Substitutions in a minibinder against bacterial homoserine dehydrogenase

An arginine stands out from a largely hydrophobic site on bacterial homoserine dehydrogenase, the target here, and forms the only salt bridge with the starting design, a 63-residue minibinder of three helices. All structures and binding outcomes described below come from computation rather than measurement.

Target sequence: MKQVTVLLIGLGRMGSRFFDKFVEIGEERVKIVGVCELNEQNPKVLEAKKRNIPLYPSYKEALTDLHESVDIILDTSNISEVKRDIRELLSRQNNQHSVLLPMVADYLLWYMLPNAEEIPQDHTDIGY

Starting binder sequence: SEEEFIAAGEELKEEMRKEGYFVDDPEEDMKGFDAALRLAAKMMAVSGVDAEEQLEKMKRFFN

Modelled complex:
């Protein structure tokens, strides 16, 4: 069974739900190789530290350290500038492996969660 | 089954492309959606939700 590695950017409402689901699935299938969160008082940050999951202050530092060990970049900010910046960063790093999920893919994953709330068309949860 | 979920996801991907949801870099966005479908299949295995029902809900949300 092939493991998939994930860099999870943001541990807000959306990011915390993804974090919990990936932990439930188990590392043999989905491994969180890093998290990006600025709020150190976020309870999920404490859980990540307990599980020895690296915490990064930014996605730039995370990708610089992790490189192609990241299969999927899951950015929960839903900020277009962030997604474009990540693509430029991957290009500059000559990273031809890691795949950034577009906003509609974030929503696809969100709707796979049990009891997922409907997301307003004009708004998103910004997880930072 | 996973095969049925992926097939339904491919139909959704094409619909999202036609509706213009892959805006910034369509080819890279579609590669990202492919990766998300595979990840979603792993999530489906433990979630207990009806994946086809949830895909239809998402489809209506974007249409």
């Amino acid at each position: 069974m092939k493991q998939v590695t994930v860099l999870l950017i943001g541990l807000g409402r959306m990011g915390s739900r993804f974090f919990d689901k990936f932990v439930e699935i188990g590392e043999e299938r989905v491994k969180i190789v890093g998290v990006c969160e600025l709020n150190e008082q976020n309870p999920k940050v404490l859980e990540a530290k307990k599980r020895n999951i690296p915490l990064y202050p930014s996605y730039k530092e995370a990708l610089t350290d992790l490189h192609e060990s990241v299969d999927i970049i899951l950015d929960t900010s839903n900020i277009s500038e962030v997604k474009r910046d990540i693509r430029e960063l991957l290009s500059r790093q000559n990273n031809q492996h890691s795949v950034l999920l577009p906003m509609v893919a974030d929503y696809l994953l969100w709707y796979m969660l049990p009891n997922a709330e409907e997301i307003p068309q004009d708004h998103t949860d910004i997880g930072y | 089954s996973e095969e049925e979920f992926i097939a339904a996801g491919e139909e959704l991907k094409e619909e999202m492309r036609k509706e213009g949801y892959f805006v910034d870099d369509p080819e890279e966005d579609m590669k990202g959606f492919d990766a998300a479908l595979r990840l979603a299949a792993k999530m489906m295995a433990v979630s207990g939700v009806d994946a086809e029902e949830q895909l239809e809900k998402m489809k209506r949300f974007f249409n």

Binder helix 2 lies across the site, with its D29 paired to that arginine, target R87, while helix 3 covers target Y107, L108 and Y111. Each variant is made from the running best and compared with it.

In this model, F62L, at the end of binder helix 3, appears to leave the binder no better or worse at binding the target. The phenylalanine rests against target V104 and Y107, whereas the smaller leucine only grazes V104. New contacts elsewhere, including a hydrogen bond from binder Q54 to the backbone of target Y111, may offset the loss. The starting design remains the running best.

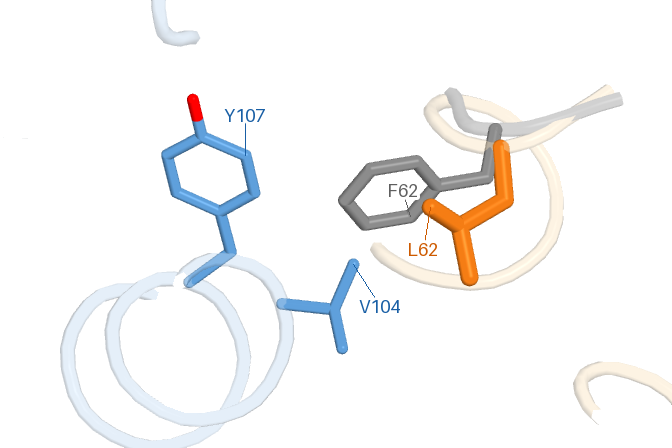
F62L is shown near target V104 and Y107, with the old side chain gray, the new one orange and target residues blue. Dashes in these pictures mark polar contacts in a single prediction; the description keeps to bonds found in a majority of the models.

The substitution A40Q, in binder helix 2, gives a looser predicted binder than the running best. The alanine sits against target M112, and with glutamine the binder cannot be placed reliably. A longer, polar side chain plausibly fits badly on this hydrophobic surface, and alanine stays.

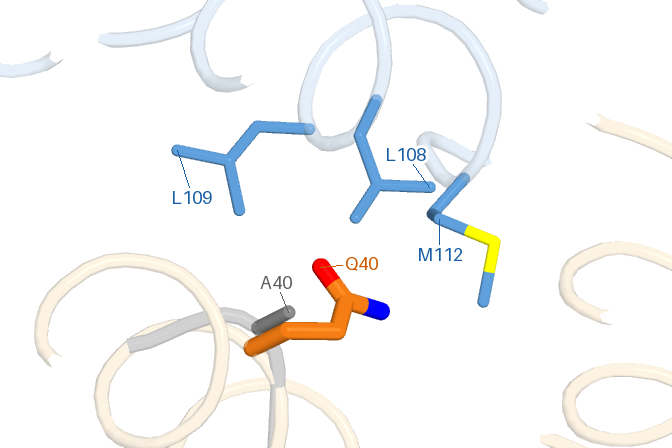
A40Q is shown with target L108, L109 and M112.

For the D29F variant, also in helix 2, the predicted affinity declines. The aspartate pairs with target R87 and touches P102. Phenylalanine cannot form a salt bridge, which is a likely cause, although the modelled complex is too uncertain to show where the ring goes. The aspartate is retained.

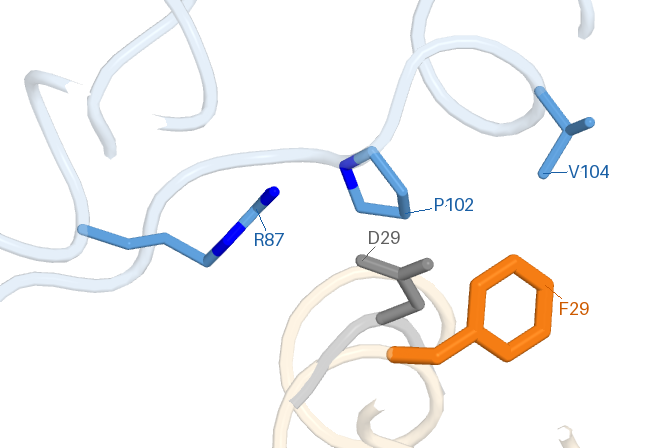
D29F is shown with target R87, P102 and V104.

In the model, M58Y in helix 3 appears to make the binder better at binding the target. Like the methionine, the tyrosine lies against target Y107, L108 and Y111, and it adds a hydrogen bond to the backbone of V104. The ring probably suits these aromatic and aliphatic neighbours while holding its hydroxyl within reach of a polar partner. M58Y is carried forward.

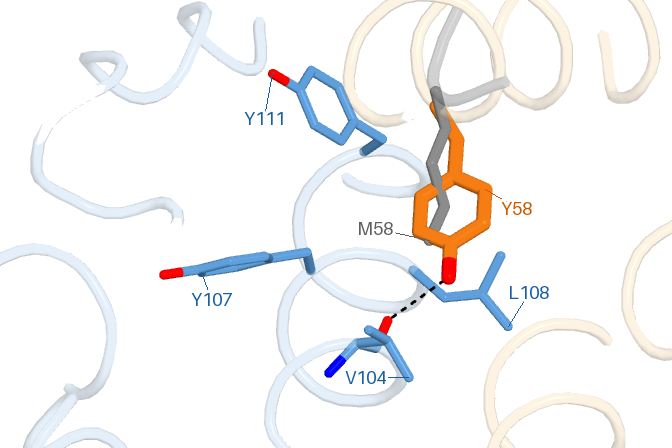
M58Y is shown with target V104, Y107, L108 and Y111.

With K42M in helix 2, the binder is predicted to be tighter than the running best. The lysine touches target V4, whereas the methionine settles against I25, R29 and V30. Binder E2 also gains a salt bridge with target R29, and several hydrophobic contacts along helix 2 are gained or lost. Removing a positive charge near that arginine may be what helps. K42M joins the running best.

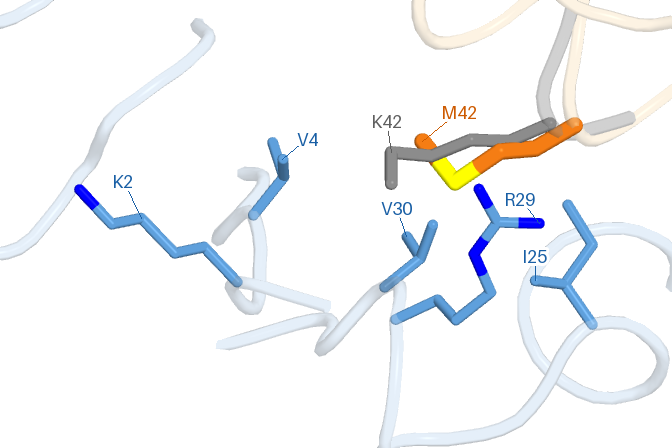
K42M is shown with target K2, V4, I25, R29 and V30.

For the M42G variant, at the same position, the computed affinity holds steady. Glycine gives up the methionine's contact with target V30 and only brushes I25 and R29, while binder A36 regains a contact with target L109. Since the side chain can go at no evident cost, the earlier gain probably owes more to losing lysine than to the methionine's packing. The running best keeps M42.

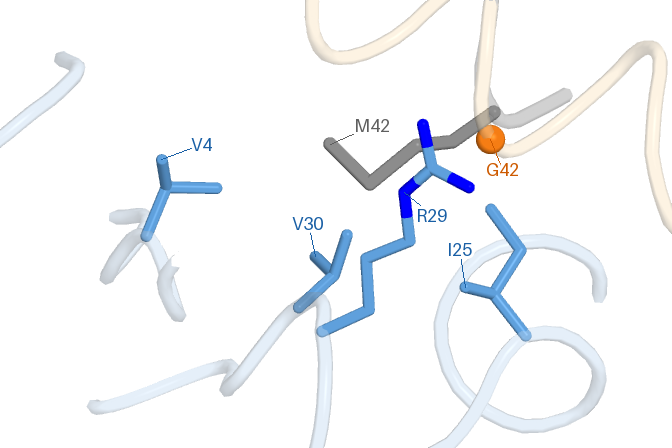
M42G is shown with target V4, I25, R29 and V30.

As modelled, G32W in helix 2 leaves the binder worse at binding the target. The glycine lies lightly against target V99 to P102 and A105, and the tryptophan makes fuller contact with P102, V104 and A105. However, binder D29 loses both target R87 and P102, and binder F22 loses target V104. The bulky ring seems to displace these interactions, and new contacts from binder L12 and Y21 apparently do not compensate. Glycine stays.

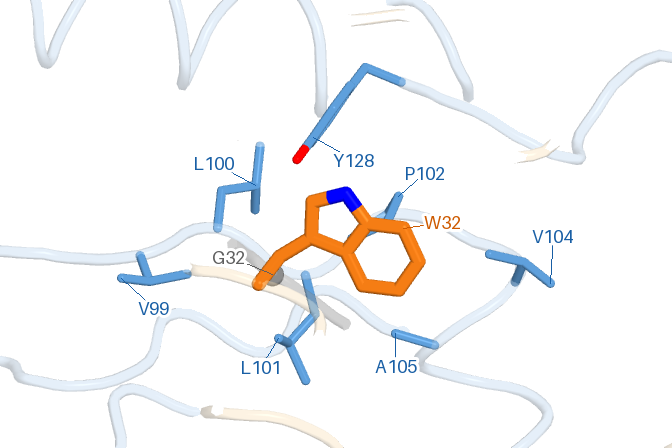
G32W is shown with target V99, L100, L101, P102, V104, A105 and Y128.

The neighbouring substitution K31L yields a far looser predicted binder than the running best. The lysine only skims target V99, and the leucine has no consistent partner on the target. The binder shifts on the site, and its L39, A40 and M42 lose contact with target I72, L108 and I25, respectively. The local contacts do not explain why so peripheral a residue has this effect. The lysine is kept.

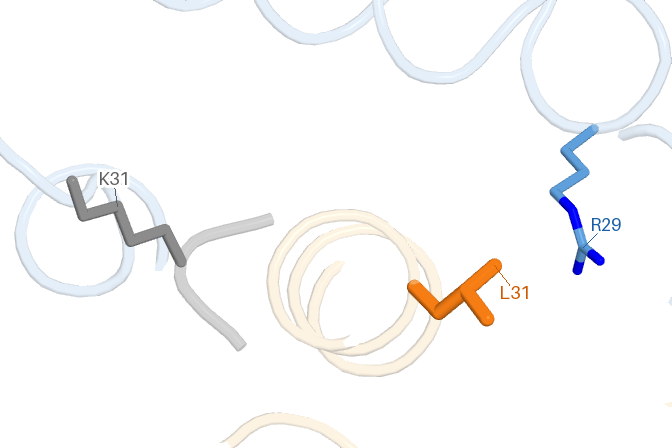
K31L is shown with target R29, the old binder being superimposed on the new pose.

For the A36W variant, in the middle of helix 2, the predicted affinity falls sharply. The alanine fits against target L101 and A105, while the tryptophan reaches A105, L108 and L109. Binder F22, D29 and F33 lose their respective contacts with target V104, P102 and A105. This suggests that the ring is too large for the space and disturbs the packing around it, and the substitution is not kept.

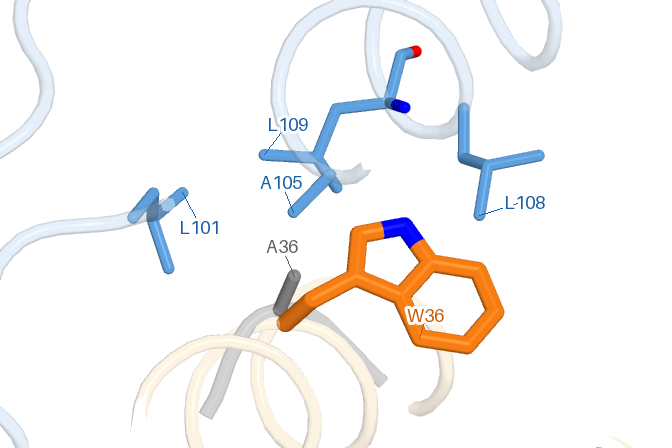
A36W is shown with target L101, A105, L108 and L109.

In this model, E28W, early in helix 2, appears to weaken binding. The glutamate makes only marginal contact with target R87, and the tryptophan lies more fully against it. The contacts alone do not account for the decline, but a negative charge near the arginine may be worth more than the added surface. The glutamate remains.

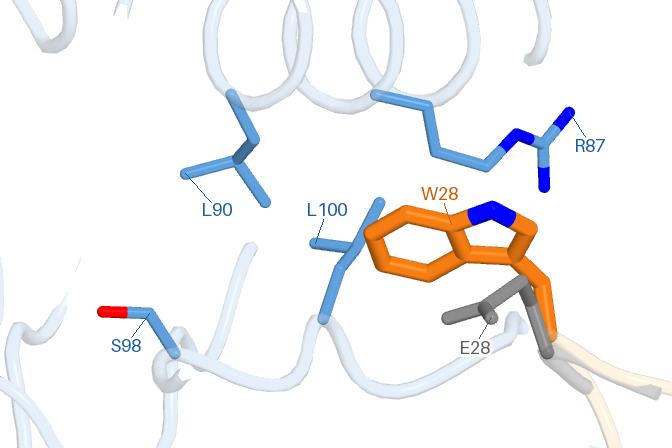
E28W is shown with target R87, L90, S98 and L100.

The substitution F22V, in the loop between binder helices 1 and 2, produces a binder predicted to be far looser than the running best. The phenylalanine reaches target V104, whereas the valine makes no lasting contact with the target. Both are hydrophobic, so the size and reach of the ring probably matter here. Phenylalanine is retained.

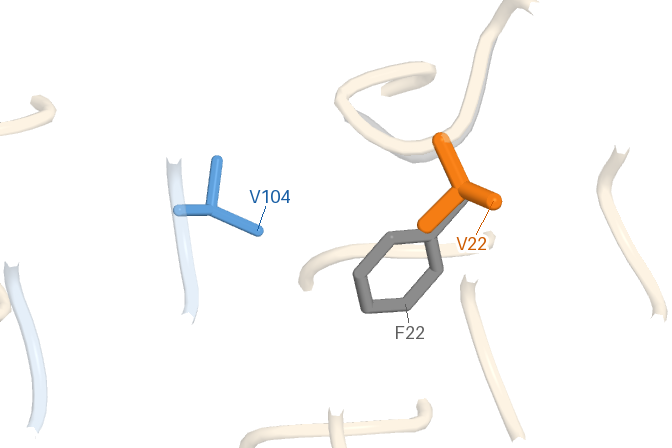
Binder substitution F22V is shown with target V104.

For the M44I variant, late in helix 2, the predicted affinity improves. The methionine has no stable contact with the target, but the isoleucine rests on target M112. Elsewhere, binder A36 gains target L109, while binder A40 and M43 lose target L108 and F18, respectively. The branched, less flexible side chain may offer M112 a better-defined hydrophobic surface. M44I is carried forward.

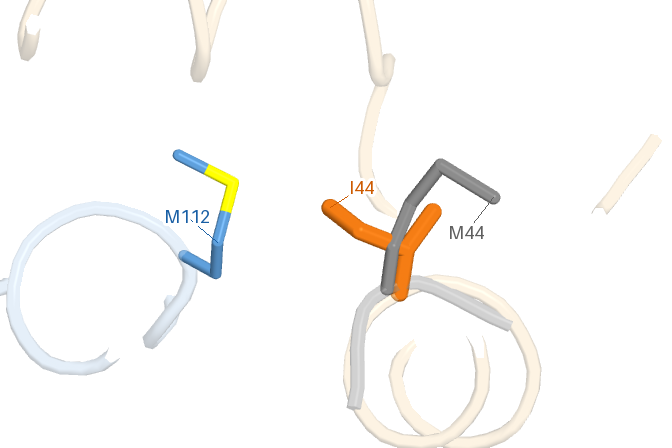
M44I is shown with target M112.

In the model, A36I in helix 2 appears to leave the binder much worse at binding the target. The isoleucine touches the same target residues as the alanine, L101, A105 and L109, but binder F33, L37 and L39 come away from target A105, L108 and I72, respectively. As with tryptophan, extra bulk seems to prop the helix off the surface, even though the side chain is hydrophobic. Alanine again stays.

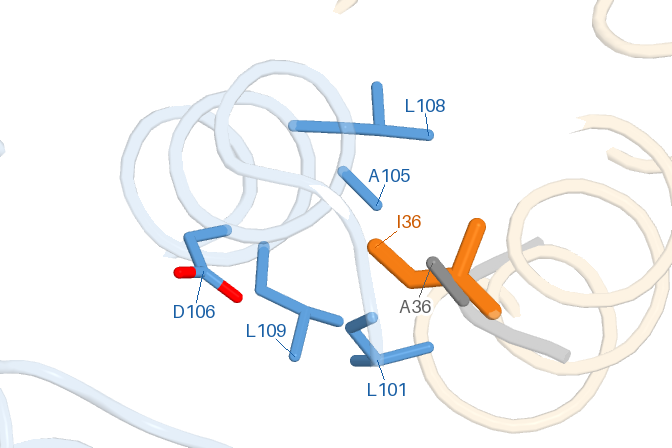
A36I is shown with target L101, A105, D106, L108 and L109.

With Y21H, in the loop after helix 1, the binder is predicted to be about as tight as the running best. In this background both tyrosine and histidine make only glancing contact with target V104, so the position probably contributes little with either ring. The running best is unchanged.

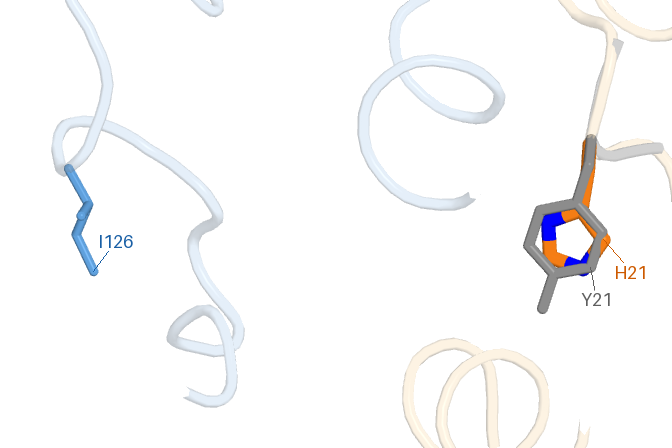
Y21H is shown with target I126.

For the F62L variant, now made in a binder carrying M42, I44 and Y58, the computed affinity improves. The phenylalanine's contacts with target V104 and Y107 disappear, the leucine scarcely reaches Q121, and binder F61 loses target I119. These changes do not explain the gain. The same substitution is neutral in the starting design, so its effect appears to depend on the rest of the binder. Y58, one helical turn away, is a possible influence, but no variant isolates it. F62L is carried forward.

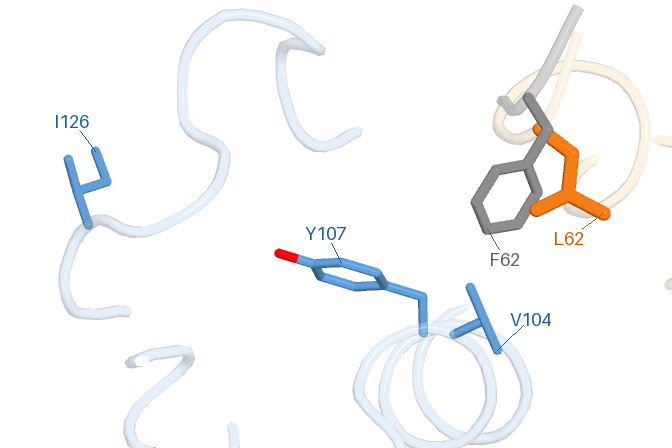
F62L is shown with target V104, Y107 and I126.

The substitution S47Y, at the end of helix 2, gives a looser predicted binder than the running best. The serine hydrogen-bonds to target K21 and touches P114. The tyrosine bonds to target E24 and the backbone of K21, and lies against both residues as well as I25 and P114. Although further contacts form elsewhere, binder E2 loses its salt bridge with target R29, and binder L39 and M43 lose target V30 and K21, respectively. These losses may outweigh the additions, and serine stays.

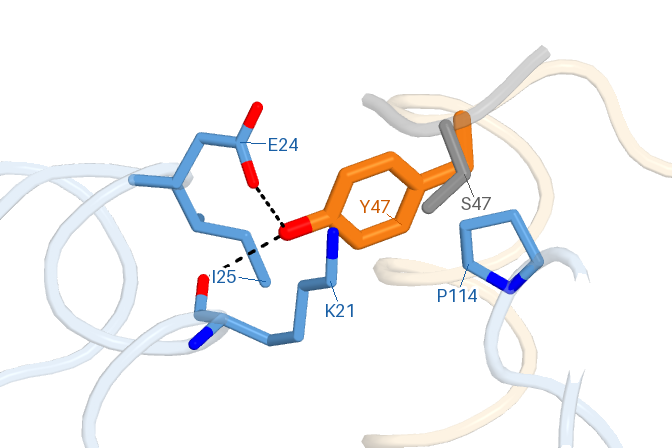
S47Y is shown with target K21, E24, I25 and P114.

The best design overall carries K42M, M44I, Y58 in place of methionine, and F62L. It is predicted to bind far better than the starting design, and its interface is modelled with confidence.

Final binder sequence: SEEEFIAAGEELKEEMRKEGYFVDDPEEDMKGFDAALRLAAMMIAVSGVDAEEQLEKYKRFLN

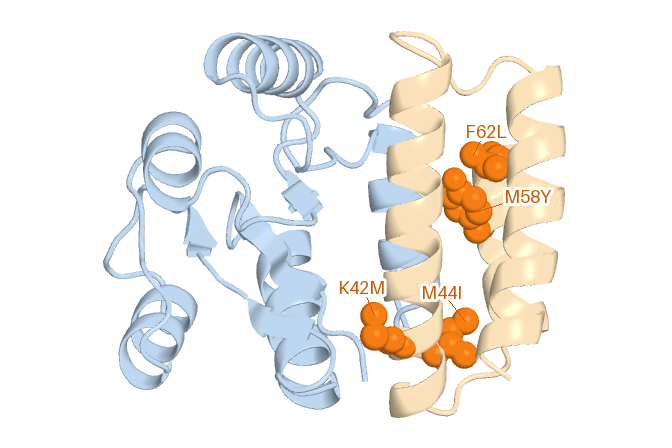
The final complex is shown with the target pale blue, the binder pale orange and the side chains that differ from the start as orange spheres.

Against this target, the predictions favor a closely seated hydrophobic helix 2. Binder F33, L37, L39 and M43 cover a surface that includes target I72, A105, L108, L109 and M112, and an isoleucine at binder position 44 adds to the contact with M112. Between these larger side chains, the favored binder residues are small: glycine at 32 and alanine at 36 and 40. Aromatic rings suit the flanks, where binder F22 reaches target V104, and binder Y58 and F61 lie on target Y107 and Y111, with Y58 also hydrogen-bonding to the target backbone.

The predictions also favor acidic residues at binder positions 28 and 29 near target R87, lysine over leucine at 31, an uncharged residue over lysine at 42, and serine over tyrosine at 47. Leucine at binder position 62 is preferred only in the later background, and position 21 accepts either ring tried. The changes to avoid are shrinking binder F22, replacing the charged residues early in helix 2 with hydrophobic ones, and adding bulk where that helix already lies close to the target, since a larger side chain can gain contacts of its own while costing its neighbours theirs.